# A nanobody against a bacterial GyrI-like protein

A tyrosine on one of the target's helices meets several nanobody side chains at once, in a site otherwise rich in lysines. The target is a bacterial GyrI-like small molecule binding domain-containing protein.

Target sequence: MKYEWKKADKELYLPKNKPVLVTVPAFNFFMMEGKGDPSSESFSEQVGLLYSLAYSVKMMPKKGITPEGYYEFSVFPLEGIWDLVEEAKVKETLDKDDFKYTIMIRQPDFVTERLAQDVLAGVKEKKPHPFLDRVRFGQLEEGLCLQMLHIGPYDEEFKSFSLMEDYCRKHNFRRKTKIHREIYLSDPRRTQPDKLKTVLRFKVENSLSSD

Starting nanobody (VHH): EVQLLESGGGEVQPGGSLRLSCAASGFDISNFDVSWYRQAPGKQREWVSTIAFNGETFYAESVKGRFTISRDNAKNTLYLQMSSLRAEDTAVYYCAAEPAFLGPDDDPLNDDLEYWGQGTLVTVKP

Structure prediction before any mutation:
């Protein structure tokens, strides 16, 4: 039996192209913080290193090392948490250099802190890179969120966020912060912009229950 | 219409070399994790090597240093360069592909597809 996030976690990863509430439980991630333009070579290198870590976990039993509790799984999609750098929060206009981000790849529940450190050490040995010193492993829990599938270019995401904000007003929910999560279902290097698929998500709270 | 077709198998002396090919049709291998497996008579199929969609390579300990996996995206073809062959490398070799992403034309609700070839026989003479 193989853990396939497309089947096991369909409600989190494959929503419709309209807003829907979800409760997102705690998950463990390899993650890396950065800032600036996501179209940069530096960003691409960071993404590549996160995938190297994820595949190293997936391939361990095939290489003769079966971690306690291991189960076969499909590598989870790349995710990003997006916010503004402190300097840009007071600007009237924004550009791509004004963002800070955490990019991450979820790991299966059998990956402990110790196992994660062993995997990181192994990747550093096989593929030394200074960005590997910026990798963290840890747990994040989003809780109650609103999300939807965005189909199209990244620079049109404001259309989807508008629908999500309308949902909040209509159903008495409030977006908690301007930080948002993106889950990348498409390879942007090989997918036409109009066909890109991205889950957009942000945390919400019920307006009527707020004091 | 999706197909993987292995070729390049044959008989070789110990210490010899062979290059296996796996031609893909009906899909673009650059969006896939692609692997070689092998099965000797009376044994379970065992993993040999994988090249992930991002180009990273992985090898079984028994073949590390002797086998090199690669792919040519322009030819939509996966390769396995085998050298320093031993009798224990005698097996039918299979290529397999697993998608790494949703494709541009895929329905997000579609099941994952894992594709397999029919195999090519490698015999290392005693």
């Amino acid at each position: 039996m193989k853990y396939e996030w497309k089947k096991a976690d369909k409600e989190l990863y494959l929503p419709k192209n309209k807003p829907v509430l979800v409760t997102v439980p705690a998950f463990n991630f390899f993650m890396m913080e950065g800032k600036g333009d996501p179209s940069s070579e530096s960003f691409s290198e960071q993404v590549g290193l996160l995938y190297s870590l994820a595949y190293s976990v997936k391939m361990m039993p095939k290489k003769g090392i079966t971690p306690e509790g291991y189960y076969e799984f499909s590598v989870f999609p790349l995710e990003g948490i997006w916010d503004l750098v402190e300097e840009a929060k007071v600007k009237e206009t924004l550009d791509k250099d004004d963002f800070k981000y955490t990019i991450m790849i979820r790991q299966p529940d059998f990956v402990t802190e110790r196992l994660a450190q062993d995997v990181l050490a192994g990747v550093k040995e096989k593929k030394p890179h200074p960005f590997l010193d910026r990798v963290r492993f840890g747990q994040l829990e989003e809780g109650l969120c609103l999300q939807m599938l965005h189909i199209g270019p990244y620079d049109e995401e404001f259309k989807s966020f508008s629908l999500m904000e309308d949902y909040c007003r209509k159903h008495n929910f409030r977006r908690k912060t301007k930080i948002h999560r993106e889950i990348y279902l498409s390879d942007p290097r090989r997918t036409q912009p109009d066909k890109l698929k991205t889950v957009l998500r942000f945390k919400v709270e019920n307006s009527l229950s707020s004091d | 219409e999706v197909q993987l077709l292995e070729s390049g198998g044959g008989e070789v002396q110990p210490g010899g070399s062979l290059r296996l090919s796996c031609a893909a049709s009906g899909f673009d291998i650059s969006n896939f994790d692609v692997s070689w497996y092998r099965q000797a008579p009376g044994k379970q199929r065992e993993w040999v090597s994988t090249i992930a969609f991002n180009g990273e390579t992985f090898y079984a300990e028994s073949v590390k240093g002797r086998f090199t996996i690669s792919r040519d995206n322009a030819k939509n073809t996966l390769y396995l360069q085998m050298s320093s062959l031993r009798a224990e490398d005698t097996a039918v070799y299979y290529c397999a592909a697993e998608p790494a992403f949703l494709g541009p034309d895929d329905d997000p609700l579609n099941d994952d597809l894992e594709y397999w070839g029919q195999g090519t026989l490698v015999t290392v003479k005693p």

Nothing here is measured experimentally; structures and outcomes alike are computational predictions. Numbering runs sequentially along each chain and follows no antibody scheme. Each round mutates the running best, initially the starting nanobody, and is compared with it. Only improvements are carried forward.

## Around the target's helical tyrosines

Round 1. In which direction does tyrosine in place of the binder's Ala100 push binding?

Result: Nowhere; predicted binding stays put. This CDR3 alanine only grazes target Tyr55. Tyrosine reaches target Tyr51, Val75 and Phe76, hydrogen bonding to Tyr51 and the backbone of Phe76 and Leu78, yet the extra contacts bring no evident benefit.

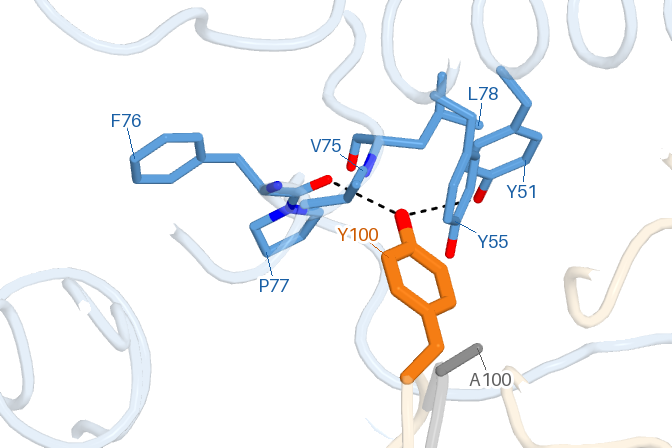
Tyrosine (orange) in place of binder Ala100 (gray), with target residues including Tyr51, Tyr55 and Phe76 in blue. Each close-up shows one of several predicted models, with close polar atoms joined by dashes; a bond that most other predictions lack is treated as absent in the text.

Round 2. With tyrosine in place of Asp28 and histidines in place of Asn54 and Phe58, would the binder hold on more firmly?

Result: No, far less firmly, by prediction. Beforehand, Asp28 in CDR1 forms a salt bridge with target Arg190. In CDR2, Asn54 makes only glancing contact, while Phe58 lies against target Tyr55 and Met59. Disturbing the charge pair or aromatic packing could be costly, but the variant cannot be placed reliably, and no single mutation can be blamed.

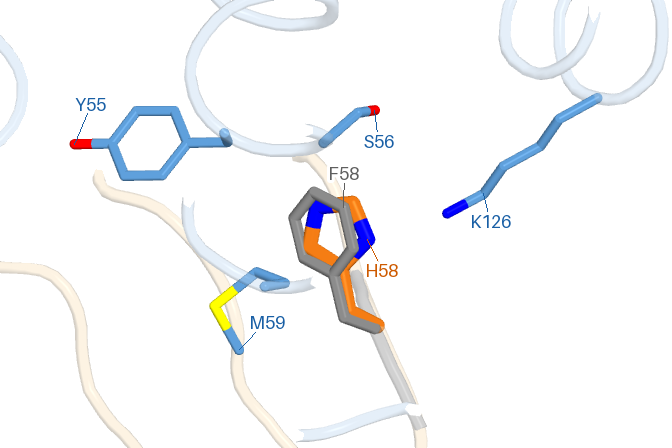
Histidine in place of binder Phe58, overlaid on the earlier pose beside target Tyr55 and Met59.

## Along CDR3

Round 3. Is the variant with tyrosine in place of binder Asp105 expected to keep, gain or lose binding?

Result: It is expected to keep it. The aspartate's salt bridge to target Lys195 disappears, as does binder Pro104's contact with that lysine, and tyrosine finds no lasting partner. This charge pair appears dispensable.

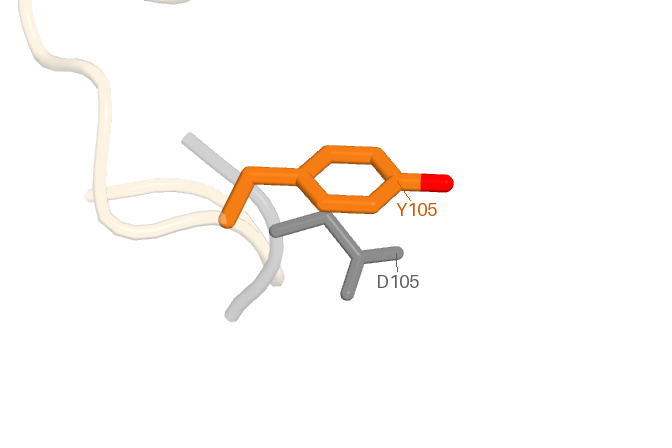
Tyrosine in place of binder Asp105, with the old binder overlaid on the new pose.

Round 4. What does valine in place of binder Ala100 do to complex formation?

Result: Complex formation is predicted to be favoured, and this becomes the running best. Valine brushes target Tyr55, as alanine does, and also Trp5. Elsewhere, binder Leu113 settles against target Glu4, binder Asp112 no longer crowds that like charge, and binder Pro104 leaves target Lys195. Valine's own contacts explain little; its branched side chain may instead help shape the loop.

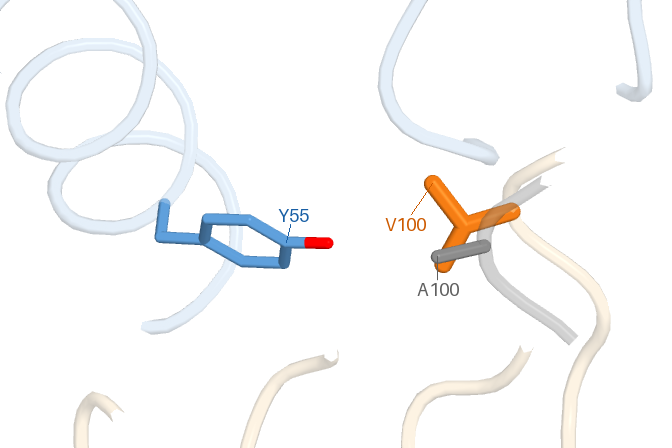
Valine in place of binder Ala100, beside target Tyr55.

Round 5. Is glutamine in place of binder Asp112 likely to strengthen binding?

Result: No, it is predicted to be neutral. Neither side chain keeps contact with the target. With the aspartate already clear of target Glu4, there is presumably little repulsion left to relieve.

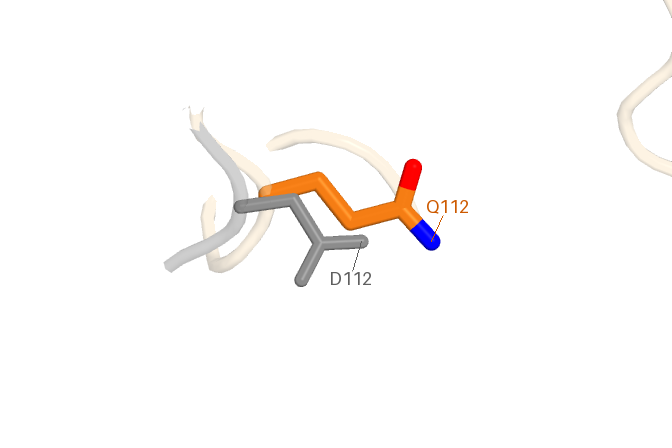
Glutamine in place of binder Asp112.

Round 6. With leucine in place of its Pro99, is the nanobody a worse binder than the running best?

Result: No, it is predicted to bind better, and Leu99 is carried forward with Val100. Proline scarcely reaches target Lys6, whereas leucine rests against it and adds a backbone hydrogen bond. Removing proline's ring frees the backbone, which may permit this fit. Other contacts shift too: binder Thr50 gains target Met59 and binder Pro104 regains target Lys195, while binder Glu56 loses its salt bridge to target Lys126.

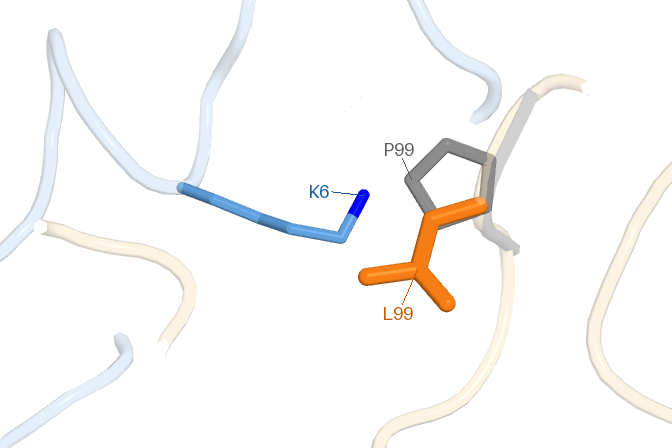
Leucine in place of binder Pro99, beside target Lys6.

## CDR2 and the patch around target Leu14

Round 7. Which way does binding move with glutamine in place of binder Phe53, histidine in place of Leu109 and serine in place of Asp111?

Result: Neither way, according to the prediction. Position 53 trades packing against target Tyr51 and Tyr55 for a hydrogen bond to Arg189. Histidine retains leucine's contacts with target Lys10 and Leu14, adding Lys16 and a hydrogen bond to Leu14's backbone. Serine loses a faint contact with target Lys7. Gains and losses may cancel.

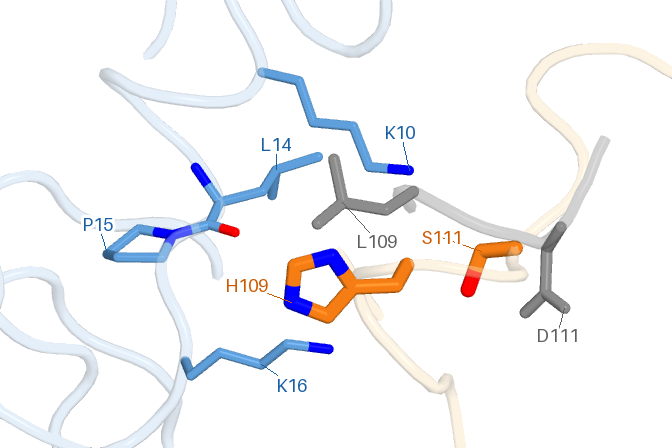
Histidine and serine in place of binder Leu109 and Asp111, old binder overlaid on the new pose, with target Lys10, Leu14 and Lys16.

Round 8. Given aspartate in place of its Pro108, would the binder grip more firmly?

Result: No, the modelled grip is about as firm as before. Proline leans on target Lys6 and Leu14, while aspartate merely skims Lys10. New contacts from binder Leu102 and Asp106 to target Lys197 may compensate.

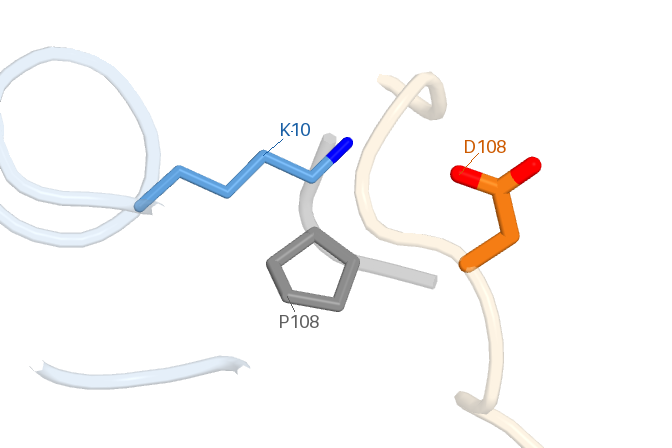
Aspartate in place of binder Pro108 near target Lys10, old binder overlaid on the new pose.

Round 9. Should valine in place of binder Thr57 preserve, raise or lower binding?

Result: It is expected to preserve it. Threonine hardly meets target Lys126, and valine has no stable partner, so the hydroxyl at this CDR2 position seems unimportant.

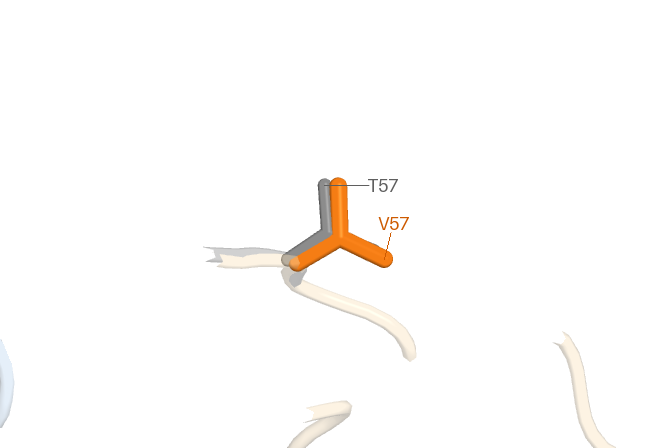
Valine in place of binder Thr57.

## The charged residues near the target's N-terminus

Round 10. How does complex formation respond to valine in place of binder Ser30, glutamine in place of Glu98 and asparagine in place of Leu113?

Result: It is predicted to be strongly disfavoured. In the running best, Glu98 forms salt bridges with target Lys2 and Lys58 and a hydrogen bond with Ser74. Binder Leu113 lies against target Glu4, Lys6 and Lys7, and binder Ser30 against target Arg190. Losing glutamate's charge or leucine's nonpolar surface plausibly hurts, but the effects are not separated and the variant has no trustworthy pose.

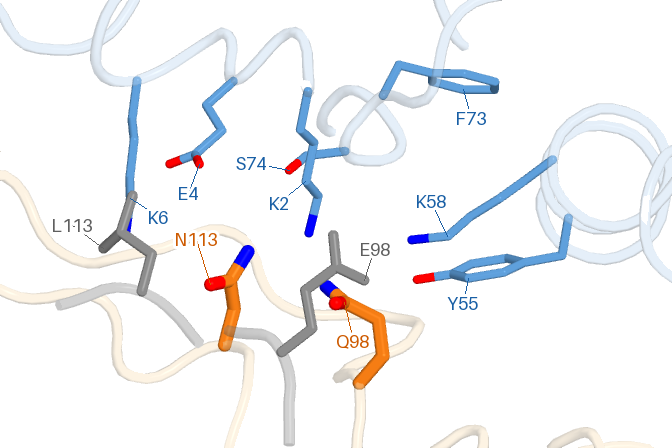
Glutamine and asparagine in place of binder Glu98 and Leu113, with target Lys2, Glu4, Lys6, Lys58 and Ser74.

Round 11. Are aspartate in place of binder Leu109, isoleucine in place of Asp111 and glutamine in place of Asp112 likely to strengthen binding?

Result: Yes, predicted binding improves, and all three join the running best. Where leucine packs against target Lys10 and Leu14, aspartate forms salt bridges with Lys10 and Lys16. Binder position 111 remains marginal, grazing target Lys6 instead of Lys7, and position 112 stays out of contact. The new charge pairs are the likeliest explanation, though Asp109 is not tested alone.

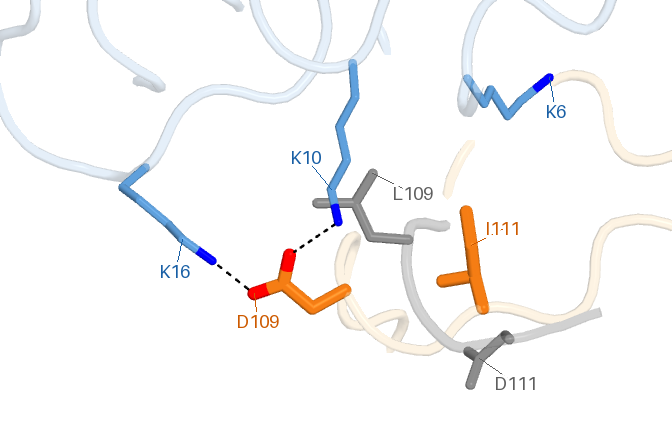
Aspartate and isoleucine in place of binder Leu109 and Asp111, old binder overlaid on the new pose, with target Lys6, Lys10 and Lys16.

## The margins of CDR2 and CDR1

Round 12. Does serine in place of its Thr50 make the binder worse than the running best?

Result: No, computed binding is about the same. Both side chains only brush target Met59, so threonine's extra methyl group apparently adds little.

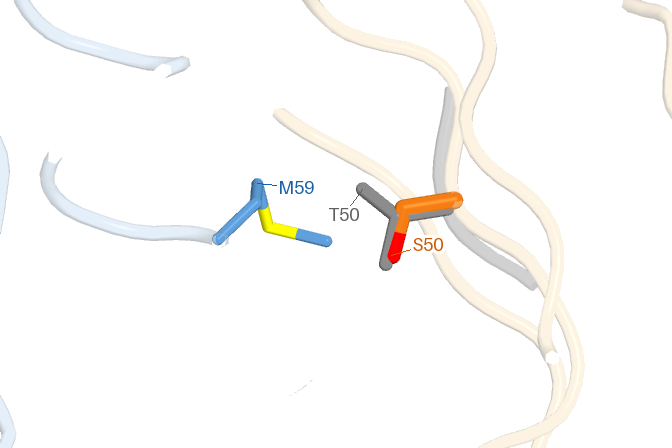
Serine in place of binder Thr50, beside target Met59.

Round 13. In which direction does serine in place of binder Asp28 push binding?

Result: Predicted binding stays level. The starting design's salt bridge to target Arg190 is already absent from the running best, and serine makes no lasting contact either.

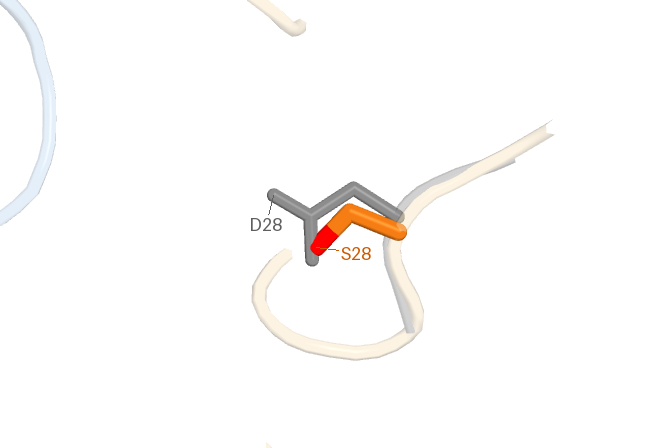
Serine in place of binder Asp28.

## Around target Leu185 and Lys197

Round 14. Would the binder hold on more firmly with aspartate in place of its Pro104?

Result: No, about as firmly, by prediction. Both residues rest against target Lys195, and proline's backbone hydrogen bond to target Lys197 is lost. No salt bridge appears: placing an acid near lysines does not guarantee pairing.

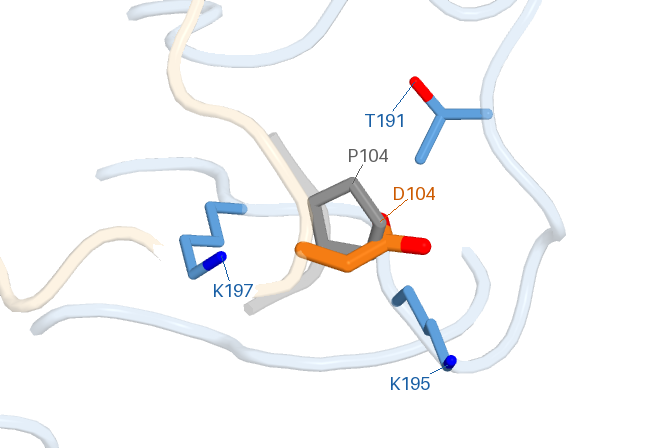
Aspartate in place of binder Pro104, with target Thr191, Lys195 and Lys197.

Round 15. Is the variant with lysine in place of binder Leu102 expected to keep, gain or lose binding?

Result: It is expected to lose binding. Leucine nestles against target Leu185 and Lys197, and its backbone hydrogen bonds to that of Leu185. Lysine gives up these contacts, touches target Leu14 and brings positive charge close to Lys197. Binder Gly103 also loses its hydrogen bond to target Lys197, and binder Asp109 its bridge to target Lys16. Repulsion and lost packing probably unsettle the loop.

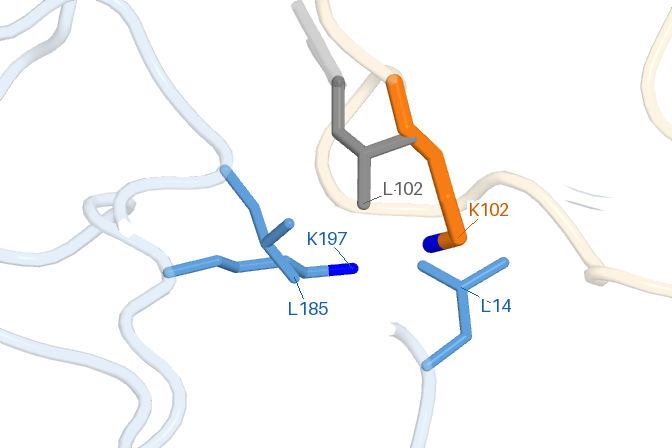
Lysine in place of binder Leu102, with target Leu14, Leu185 and Lys197.

Round 16. What happens to complex formation with phenylalanine in place of binder Asn54, leucine in place of Phe101 and valine in place of Ile111?

Result: It is predicted to be essentially unaffected. Phenylalanine lies against target Tyr51 and Tyr55, where asparagine only grazes Tyr51. Leucine keeps contact with target Asp187 while exchanging Ser186 for Leu185, and valine loses a slight touch on target Lys6. These changes may be individually small or offset one another.

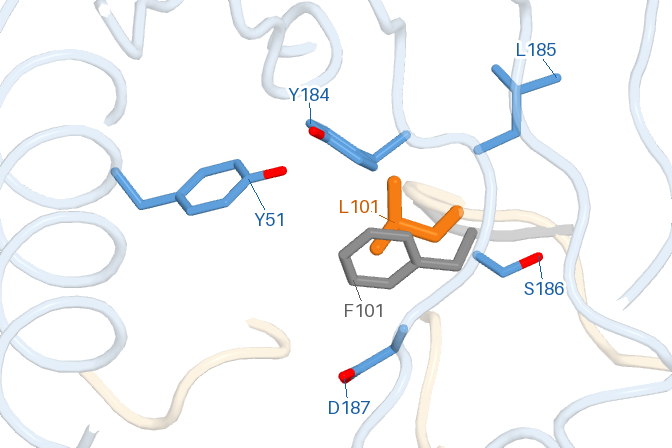
Leucine in place of binder Phe101, with target Leu185, Ser186 and Asp187.

## The rim of the interface

Round 17. Is alanine in place of binder Glu114 likely to strengthen binding?

Result: No, the prediction is neutral. Neither residue at this CDR3 position steadily engages the target, which probably explains why the charge can go.

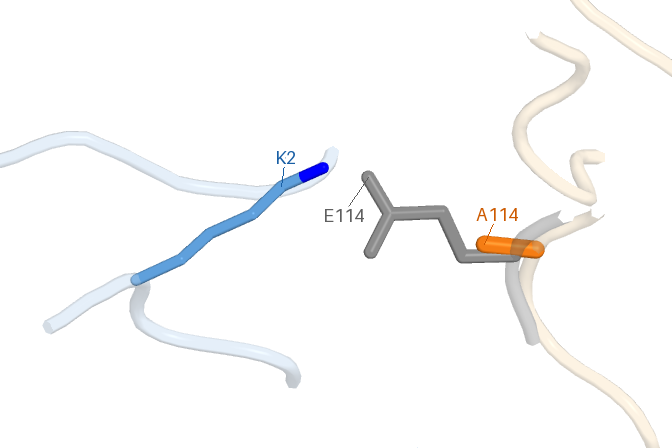
Alanine in place of binder Glu114, with target Lys2.

Round 18. Is the binder worse than the running best with tryptophan in place of its Ser30?

Result: No, it is predicted to bind about the same. Tryptophan lies against target Arg190, which serine scarcely reaches, but added packing at this CDR1 position seems to offer little.

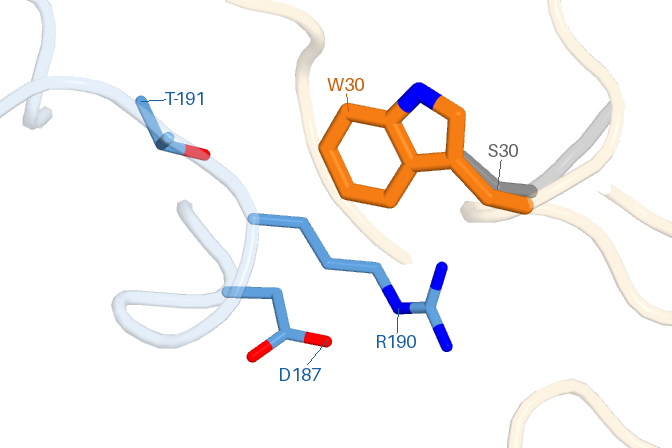
Tryptophan in place of binder Ser30, with target Asp187, Arg190 and Thr191.

## The whole interface

The overall best is the round 11 design, predicted to bind far better than the start. It carries Leu99, Val100, Asp109, Ile111 and Gln112, and its interface is modelled with confidence.

Final sequence: EVQLLESGGGEVQPGGSLRLSCAASGFDISNFDVSWYRQAPGKQREWVSTIAFNGETFYAESVKGRFTISRDNAKNTLYLQMSSLRAEDTAVYYCAAELVFLGPDDDPDNIQLEYWGQGTLVTVKP

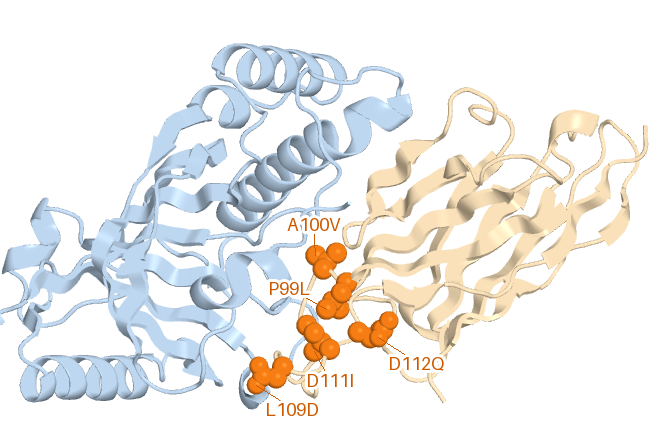
The final complex, with the target pale blue, the binder pale orange and side chains that differ from the start as orange spheres.

The predictions favour a CDR3 that combines well-placed acids with nonpolar packing. Binder Glu98 pairs with target Lys2 and Lys58, and binder Asp109 with target Lys10 and Lys16. Leucines at binder positions 99 and 113 lie against target Lys6, another at 102 fits against target Leu185, and valine suits position 100 better than alanine or tyrosine.

On the target's helical patch of Tyr51, Tyr55 and Met59, the favoured design places the aromatics Trp47, Phe53 and Phe58, with binder Asp33 hydrogen bonding to target Tyr55. None is tested alone, and Phe53 is replaceable in one combination.

The predictions argue against lysine at binder position 102 and against the combined mutations that remove Phe58, or Glu98 and Leu113. They give no reward for merely adding bulk at the rim, or for an acid that finds no lysine to pair with.